Engineer: The target is a DUF1279 domain-containing protein from Stentor coeruleus, possibly one domain of it: MASLFENWKKHLEEIGIDKNQIIKGTFVFTGIASLYVTSLWGLCYVLSPTRYLVNTIKWNYLTKAYENGMMKAKEAKFLQKMPEQYRGRLTLSFGEMLALKVVLAPVGLPFKVWLTVKIMQVTNQR
The starting binder is a 64-residue minibinder: PVAAGLRAVLEENAGSKESLKIVAIALYGAMPEVKEEGPDPPVREIMKEVEEVLKEVVEAIKNN

Modelled complex:
Amino acid sequence: MASLFENWKKHLEEIGIDKNQIIKGTFVFTGIASLYVTSLWGLCYVLSPTRYLVNTIKWNYLTKAYENGMMKAKEAKFLQKMPEQYRGRLTLSFGEMLALKVVLAPVGLPFKVWLTVKIMQVTNQR
Amino acid sequence: PVAAGLRAVLEENAGSKESLKIVAIALYGAMPEVKEEGPDPPVREIMKEVEEVLKEVVEAIKNN
């Protein structure tokens, strides 16, 4: 697990990429990803979209993504600290967000990478 | 698939060695998030696609 990331980091350093740039890029991507999931979580909280899609369209891929997302949401300790009044909806919407993130990865991941590249390019020009 | 979108980012920035290095950095930064999504088959395929594109970027850097 950790050896994969260390091998790639070493590889990038060998081709002349500065360690500080690697750290900056990881930080920039993490920030973008956090905003992405927060936005998606808010949208799922309002709309509850994957529950309707799973019930209407019986795709194994969508159903499995929904089940896995709900499992992870139920295990999240920060959600367990929420007021009981809102805990059910927050947990449901978080699981929906995780499922939708996987389903939307073919568009979402390239977008996050693209935005990281643009931010790095702009901030490196100075 | 994910790889097609990532290759589009690669092609947009293929004009300079420094832009290619930035693409490589962004792909490396994305790898921990993909890994944290879980062991499900769709997530594992996404990780393979990210690694494939990262290898392509590294090769482009070496050839440029």
């Amino acid at each position: 697990m950790a050896s994969l990331f260390e091998n790639w980091k070493k590889h990038l350093e060998e081709i002349g990429i500065d360690k500080n740039q690697i750290i900056k890029g990881t930080f920039v991507f993490t920030g973008i990803a956090s905003l992405y999931v927060t936005s998606l979580w808010g949208l799922c909280y309002v709309l509850s979209p994957t529950r309707y899609l799973v019930n209407t369209i019986k795709w194994n891929y969508l159903t499995k993504a929904y089940e896995n997302g709900m499992m992870k949401a139920k295990e999240a300790k920060f959600l367990q600290k929420m007021p009981e009044q809102y805990r059910g909806r927050l947990t449901l919407s978080f699981g929906e967000m995780l499922a939708l993130k996987v389903v939307l990865a073919p568009v979402g991941l390239p977008f996050k990478v693209w935005l990281t590249v643009k931010i790095m390019q702009v901030t490196n020009q100075r | 698939p994910v790889a097609a979108g990532l290759r589009a980012v690669l092609e947009e920035n293929a004009g300079s060695k420094e832009s290619l290095k930035i693409v490589a950095i962004a792909l490396y930064g994305a790898m921990p998030e993909v890994k944290e999504e879980g062991p499900d088959p769709p997530v594992r395929e996404i990780m393979k696609e990210v690694e494939e594109v990262l290898k392509e970027v590294v090769e482009a850097i070496k050839n440029n």
Where does it sit?

Analyst: On two stretches of target helix. One runs from L4 through F29 and offers F5, W8, L12, I15, I22 and F29. The other runs from K101 to N124 and offers P106, L109, P110, V113, W114, V117 and M120. Lysines such as K72, K101, K112 and K118 lie around these greasy patches. The binder's helix 1 leans on the second stretch, its helix 3 mostly on the first, and its helix 2 touches both. The structures are modeled and the effects on binding are estimated from them; no experiment has tested either.

Engineer: The first step combines I22F, G29S, P32K and M47F. On the binder, I22 rests against the target's V117, M120 and Q121, and P32 against F5. G29 only grazes T26 and F29, and M47 only grazes L4 and F5. What does this do to the interaction?

Analyst: It is predicted to tighten it, so all four substitutions enter the running best. F22 now also reaches N124, S29 hydrogen-bonds to T26, K32 stays on F5, and F47 sits firmly against L4 and F5. Larger aromatic side chains probably cover more of the greasy surface, but the four changes can't be credited separately.

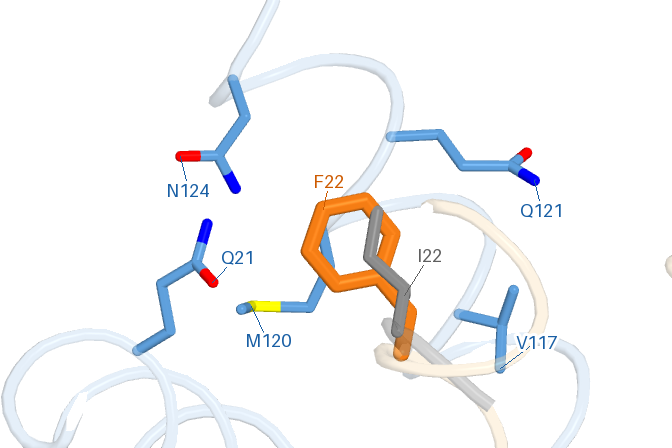
Close-up of I22F, with the old side chain gray, the new one orange, and the target's Q21, V117, M120, Q121 and N124 blue. These views use one predicted model apiece and draw its polar contacts as dashes; the discussion ignores those that don't recur across predictions.

Engineer: Next come V2L, E12M, E37N and I46V. V2 touches A105 and P106. E12 hydrogen-bonds to W114 and forms a salt bridge with K118. E37 pairs with K101, and its backbone hydrogen-bonds to K72. I46 grazes V102, A105 and L109. Weaker or stronger?

Analyst: Neither, by prediction; the running best stays. L2 reaches P106, L109 and P110, while M12 keeps only W114. N37 keeps the backbone bond but loses the salt bridge, and V46 barely meets L109. Added greasy contact may be offsetting the lost charge pairs.

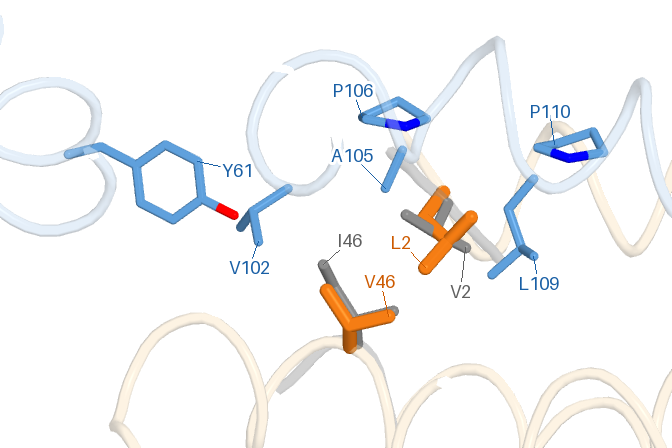
Close-up of V2L and I46V beside the target's Y61, V102, A105, P106, L109 and P110.

Engineer: This step pairs K35D with P42E. K35 lies against the target's F5, and P42 against Y61. Good or bad for binding?

Analyst: Good, according to the model, and both are carried forward. D35 touches M1 as well as F5, and E42 stays on Y61. The binder's F47 gains M1, though D40 loses a hydrogen bond to N68. These modest shifts don't clearly explain the gain, nor do they say which substitution matters.

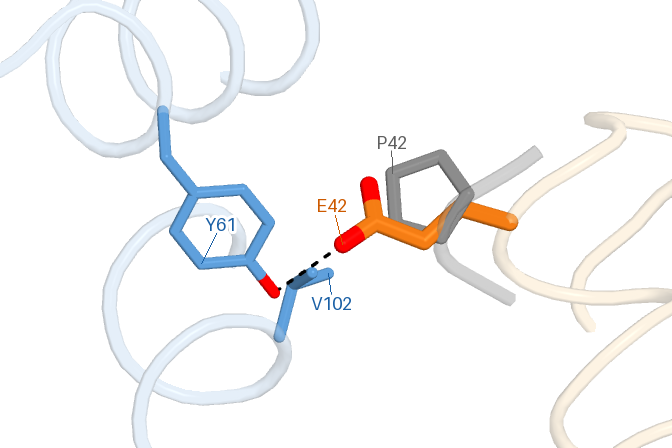
Close-up of P42E beside the target's Y61 and V102.

Engineer: Now E12S, S29M, M31F and K32Y. E12 holds W114 and K118, S29 bonds to T26 and rests on F29, M31 covers F5 and W8, and K32 touches F5. What happens to the interaction?

Analyst: It is predicted to loosen badly, so none of the four is kept. S12 has no steady partner. M29 lies on T26 and F29 without the hydrogen bond, F31 adds L4, and Y32 stays on F5. Elsewhere, Y28 loses I22 and F47 loses F5. Losing E12 is unlikely to be the whole story, since E12M came through an earlier step without harm. The extra bulk on helix 2 may be crowding the interface.

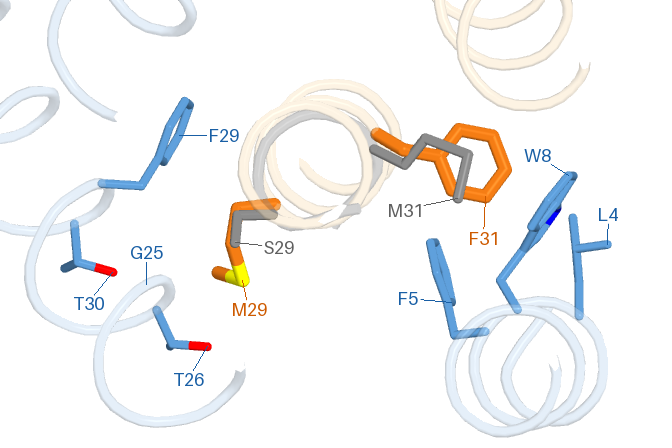
Close-up of S29M and M31F beside the target's L4, F5, W8, G25, T26, F29 and T30.

Engineer: The next set is V9W, F22Y, S29F and K62M. V9 sits on W114, F22 on V117, M120, Q121 and N124, S29 on T26 and F29, and K62 on I15. Is the binder weaker or stronger?

Analyst: Much weaker, by prediction, and the running best is unchanged. W9 and M62 keep their neighbors, and Y22 even adds a hydrogen bond to N124. F29 spreads over I22, G25, T26 and F29 of the target, but E12 loses its salt bridge with K118 and Y28 loses I22. Position 29 has now taken a large side chain in two steps that fared very badly, which suggests, without proving, that bulk is unwelcome there.

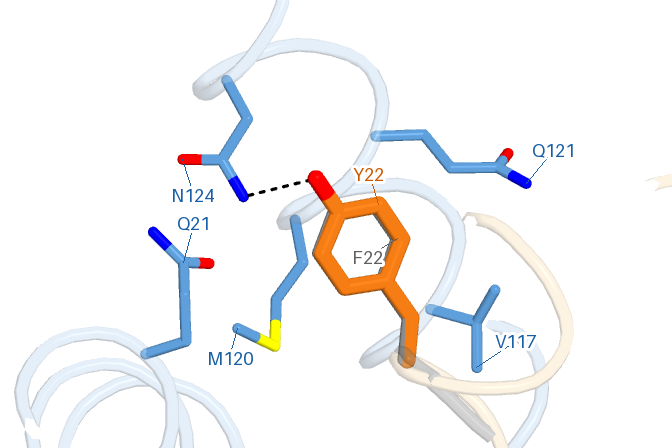
Close-up of F22Y beside the target's Q21, V117, M120, Q121 and N124.

Engineer: Then S19N with D35K. S19 hydrogen-bonds to Q121, and D35 rests on M1 and F5. Good or bad?

Analyst: Neither, on the computed ranking; the running best holds. N19 keeps the bond and adds contact with Q121, and K35 still covers M1 and F5, while F47 lets go of M1. Position 35 seems to accept either charge, perhaps because its target neighbors are greasy rather than charged.

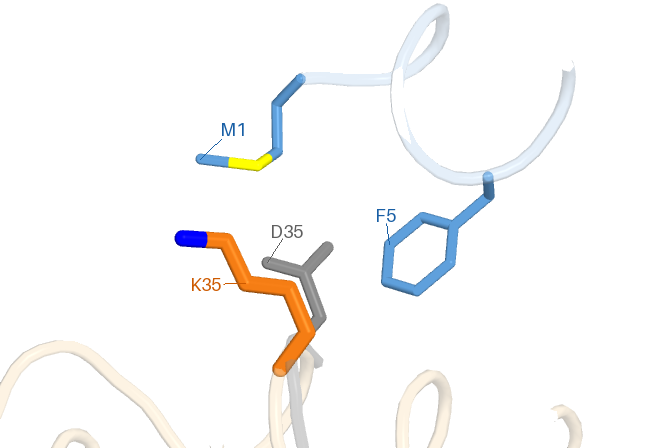
Close-up of D35K beside the target's M1 and F5.

Engineer: P1G stands alone. P1, in the loop before helix 1, rests against P106. What does the change do?

Analyst: It is predicted to tighten the interaction, and G1 joins the running best. As the only substitution, it gets the credit. Yet glycine merely grazes P106, so the contacts don't explain the gain.

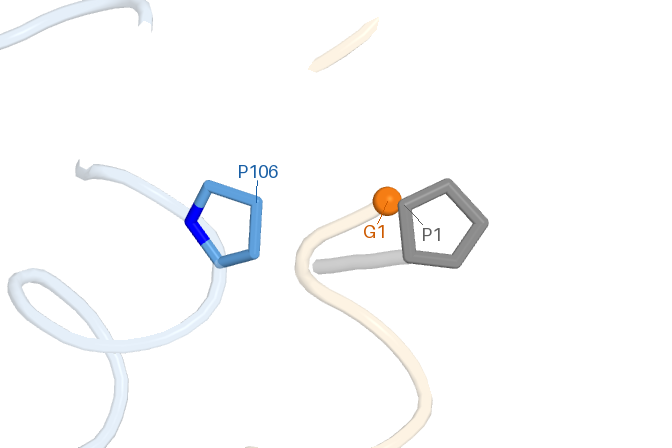
Close-up of P1G beside the target's P106.

Engineer: Next, F22D and K32P. F22 covers V117, M120, Q121 and N124, and K32 touches F5. Weaker or stronger?

Analyst: Neither, by prediction, so neither is adopted. D22 keeps only M120 from that patch but forms a salt bridge with R126, as does the binder's E18. P32 stays on F5. The new charge pairing may make up for the lost aromatic contact.

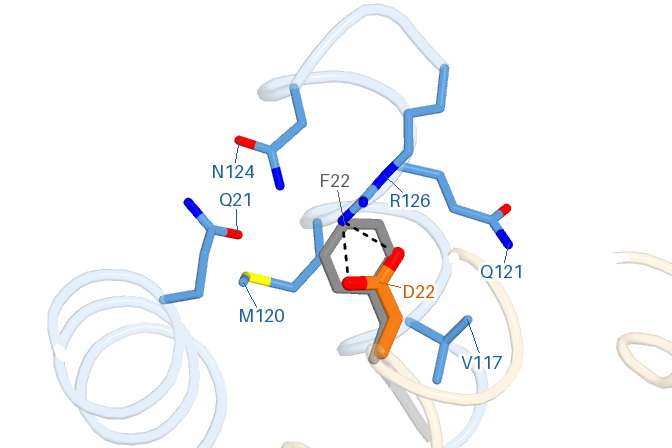
Close-up of F22D beside the target's Q21, V117, M120, Q121, N124 and R126.

Engineer: F22 changes again, in F22M plus E33P. E33 rests on F29 and forms salt bridges with K101 and K112. Good or bad for binding?

Analyst: Bad, the model says, and the running best stays. M22 keeps V117 and M120 only. P33 just grazes the target's F5, with both salt bridges gone. Y28 also loses its hydrogen bond to the backbone of F5. Proline fits poorly inside a helix, so E33P is a plausible culprit, though F22M changed alongside it.

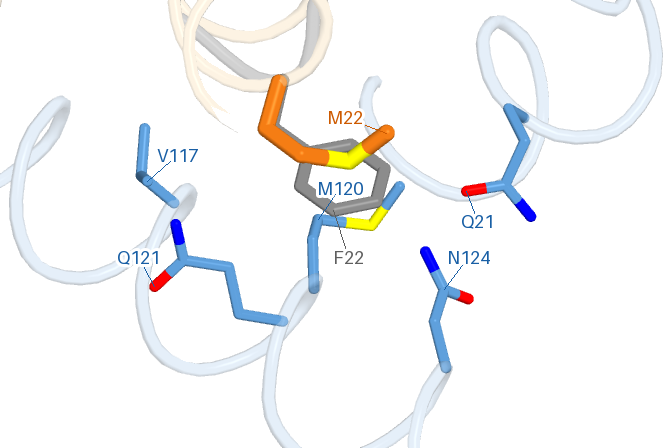
Close-up of F22M beside the target's Q21, V117, M120, Q121 and N124.

Engineer: This step has G5F, K32S, E51D and K55R. The binder's G5 grazes P110, K32 touches F5, E51 hydrogen-bonds to W8 and rests on it, and K55 also lies on W8. How does the interaction respond?

Analyst: It is predicted to loosen, and all four are dropped. The binder's new F5 presses on P110, S32 barely meets the target's F5, D51 keeps only its hydrogen bond, and R55 stays on W8. V2 loses A105 and L109, and Y28 again loses the backbone of the target's F5. A large ring in place of glycine may disturb helix 1, but the step can't isolate that.

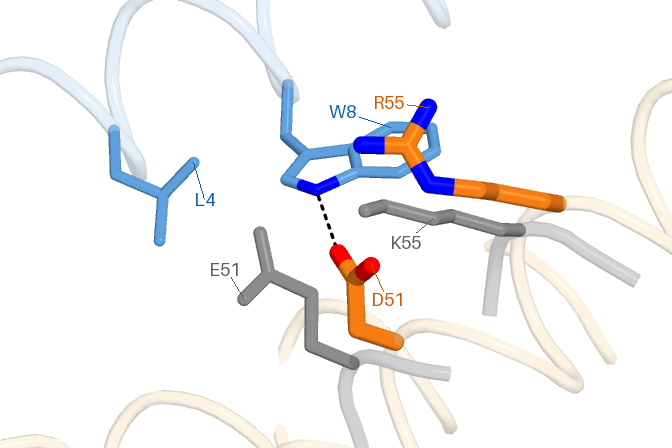
Close-up of E51D and K55R beside the target's L4 and W8.

Engineer: Another single substitution: V9I. V9 touches W114. Weaker or stronger?

Analyst: Neither, by prediction; V9 stays. I9 reaches P110 and V113 as well as W114, but F22 loses V117. That loss may cancel the benefit of the slightly larger side chain.

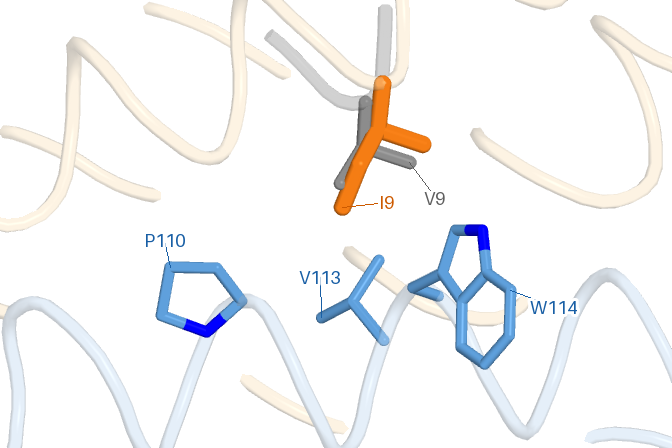
Close-up of V9I beside the target's P110, V113 and W114.

Engineer: Now I25V, E33S, D35G and E51D. I25 fills in against I17, Q21, I22 and G25. E33 holds F29, K101 and K112, D35 covers M1 and F5, and E51 bonds to and rests on W8. Good or bad?

Analyst: Neither, as computed, and the running best remains. V25 gives up only Q21. S33 grazes F29, G35 touches nothing steadily, and D51 keeps its hydrogen bond. With E33's salt bridges lost at no clear cost, the earlier trouble with E33P looks more like a proline problem than a charge problem.

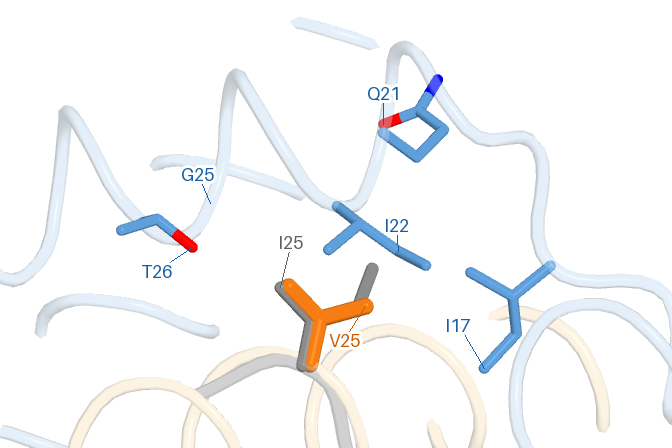
Close-up of I25V beside the target's I17, Q21, I22, G25 and T26.

Engineer: V43A and F47I come next. V43 grazes V102, and F47 covers M1, L4 and F5. What do they do?

Analyst: Nothing notable is predicted, so both are left out. A43 has no steady contact and I47 keeps only M1. The contacts shrink, yet the ranking doesn't follow, and the model gives no clear reason.

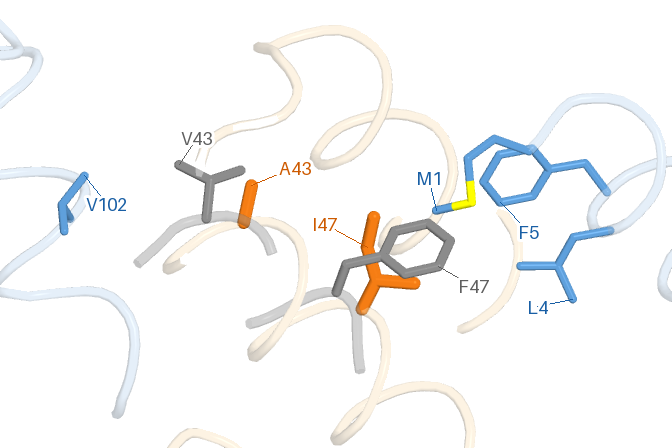
Close-up of F47I and V43A beside the target's M1, L4, F5 and V102.

Engineer: The next set is F22I, A24S, S29D and I61Y. F22 and S29 have their usual partners, A24 grazes L12 and I17, and I61 rests on I15. Weaker or stronger?

Analyst: Neither, by prediction; no change to the running best. I22 loses N124, and S24 still only grazes. D29 bonds to both the side chain and backbone of T26, and Y61 adds a bond to the backbone of I15. The new polar contacts may balance the smaller side chain at 22.

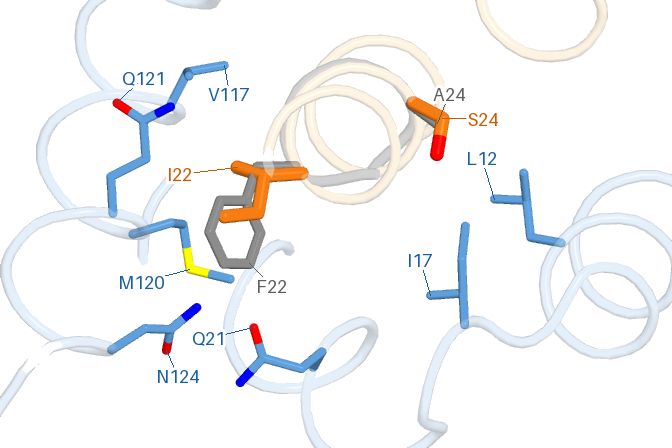
Close-up of F22I and A24S beside the target's L12, I17, Q21, V117, M120, Q121 and N124.

Engineer: Then I25T with L54I. I25 touches I17, Q21, I22 and G25, and L54 sits on W8. Good or bad for binding?

Analyst: Neither, the prediction says, and the running best stands. T25 trades I17 for a hydrogen bond to Q21, and I54 remains on W8. Threonine's polar group probably offsets some lost greasy contact.

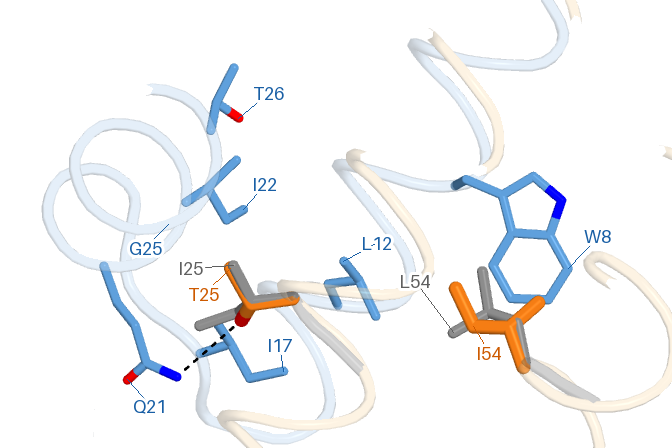
Close-up of I25T and L54I beside the target's W8, L12, I17, Q21, I22, G25 and T26.

Engineer: And A30Q with V43A? A30 rests on F29, while V43 grazes V102.

Analyst: The interaction is predicted to hold about level, so neither is kept. Q30 adds L109 to F29, and A43 again touches nothing steadily. The longer side chain's extra reach brings no visible benefit.

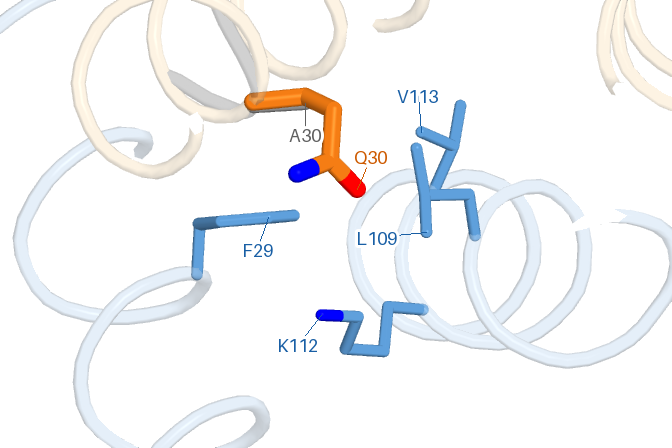
Close-up of A30Q beside the target's F29, L109, K112 and V113.

Engineer: Which design ends up best?

Analyst: The one from the P1G step. It carries I22F, G29S, P32K, K35D, P42E, M47F and P1G, and is predicted to bind far better than the start: GVAAGLRAVLEENAGSKESLKFVAIALYSAMKEVDEEGPDPEVREIFKEVEEVLKEVVEAIKNN

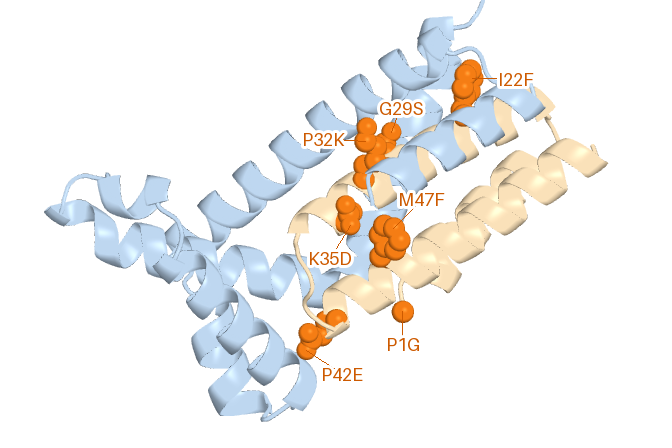
The whole final complex, target pale blue and binder pale orange, with the side chains that differ from the start as orange spheres.

Engineer: So what does this target want from a binder?

Analyst: The predictions favor a greasy core with polar edges. On helix 1, L6 and V9 meet P110, V113 and W114, and isoleucine does equally well at 9. On helix 2, I25, L27, Y28 and M31 bridge the two target stretches, and 25 tolerates valine or threonine. On helix 3, L54, V58 and I61 serve W8 and I15.

Position 22 is flexible: phenylalanine arrived with a gain, but isoleucine and aspartate held level in mixed steps. Phenylalanine at 47 has a similar record, with isoleucine also holding level. At 29, small or polar side chains are favored; methionine and phenylalanine both appeared in steps that fell sharply. Acidic residues at 12, 33 and 37 suit the nearby lysines, yet each was replaced at least once without clear loss, so they look helpful rather than essential.

The predictions advise against proline at 33 and bulk at 29, and urge caution with a large ring at 5, though other changes came along each time. Glycine at position 1 is the one gain that a single substitution isolates, and its cause remains open.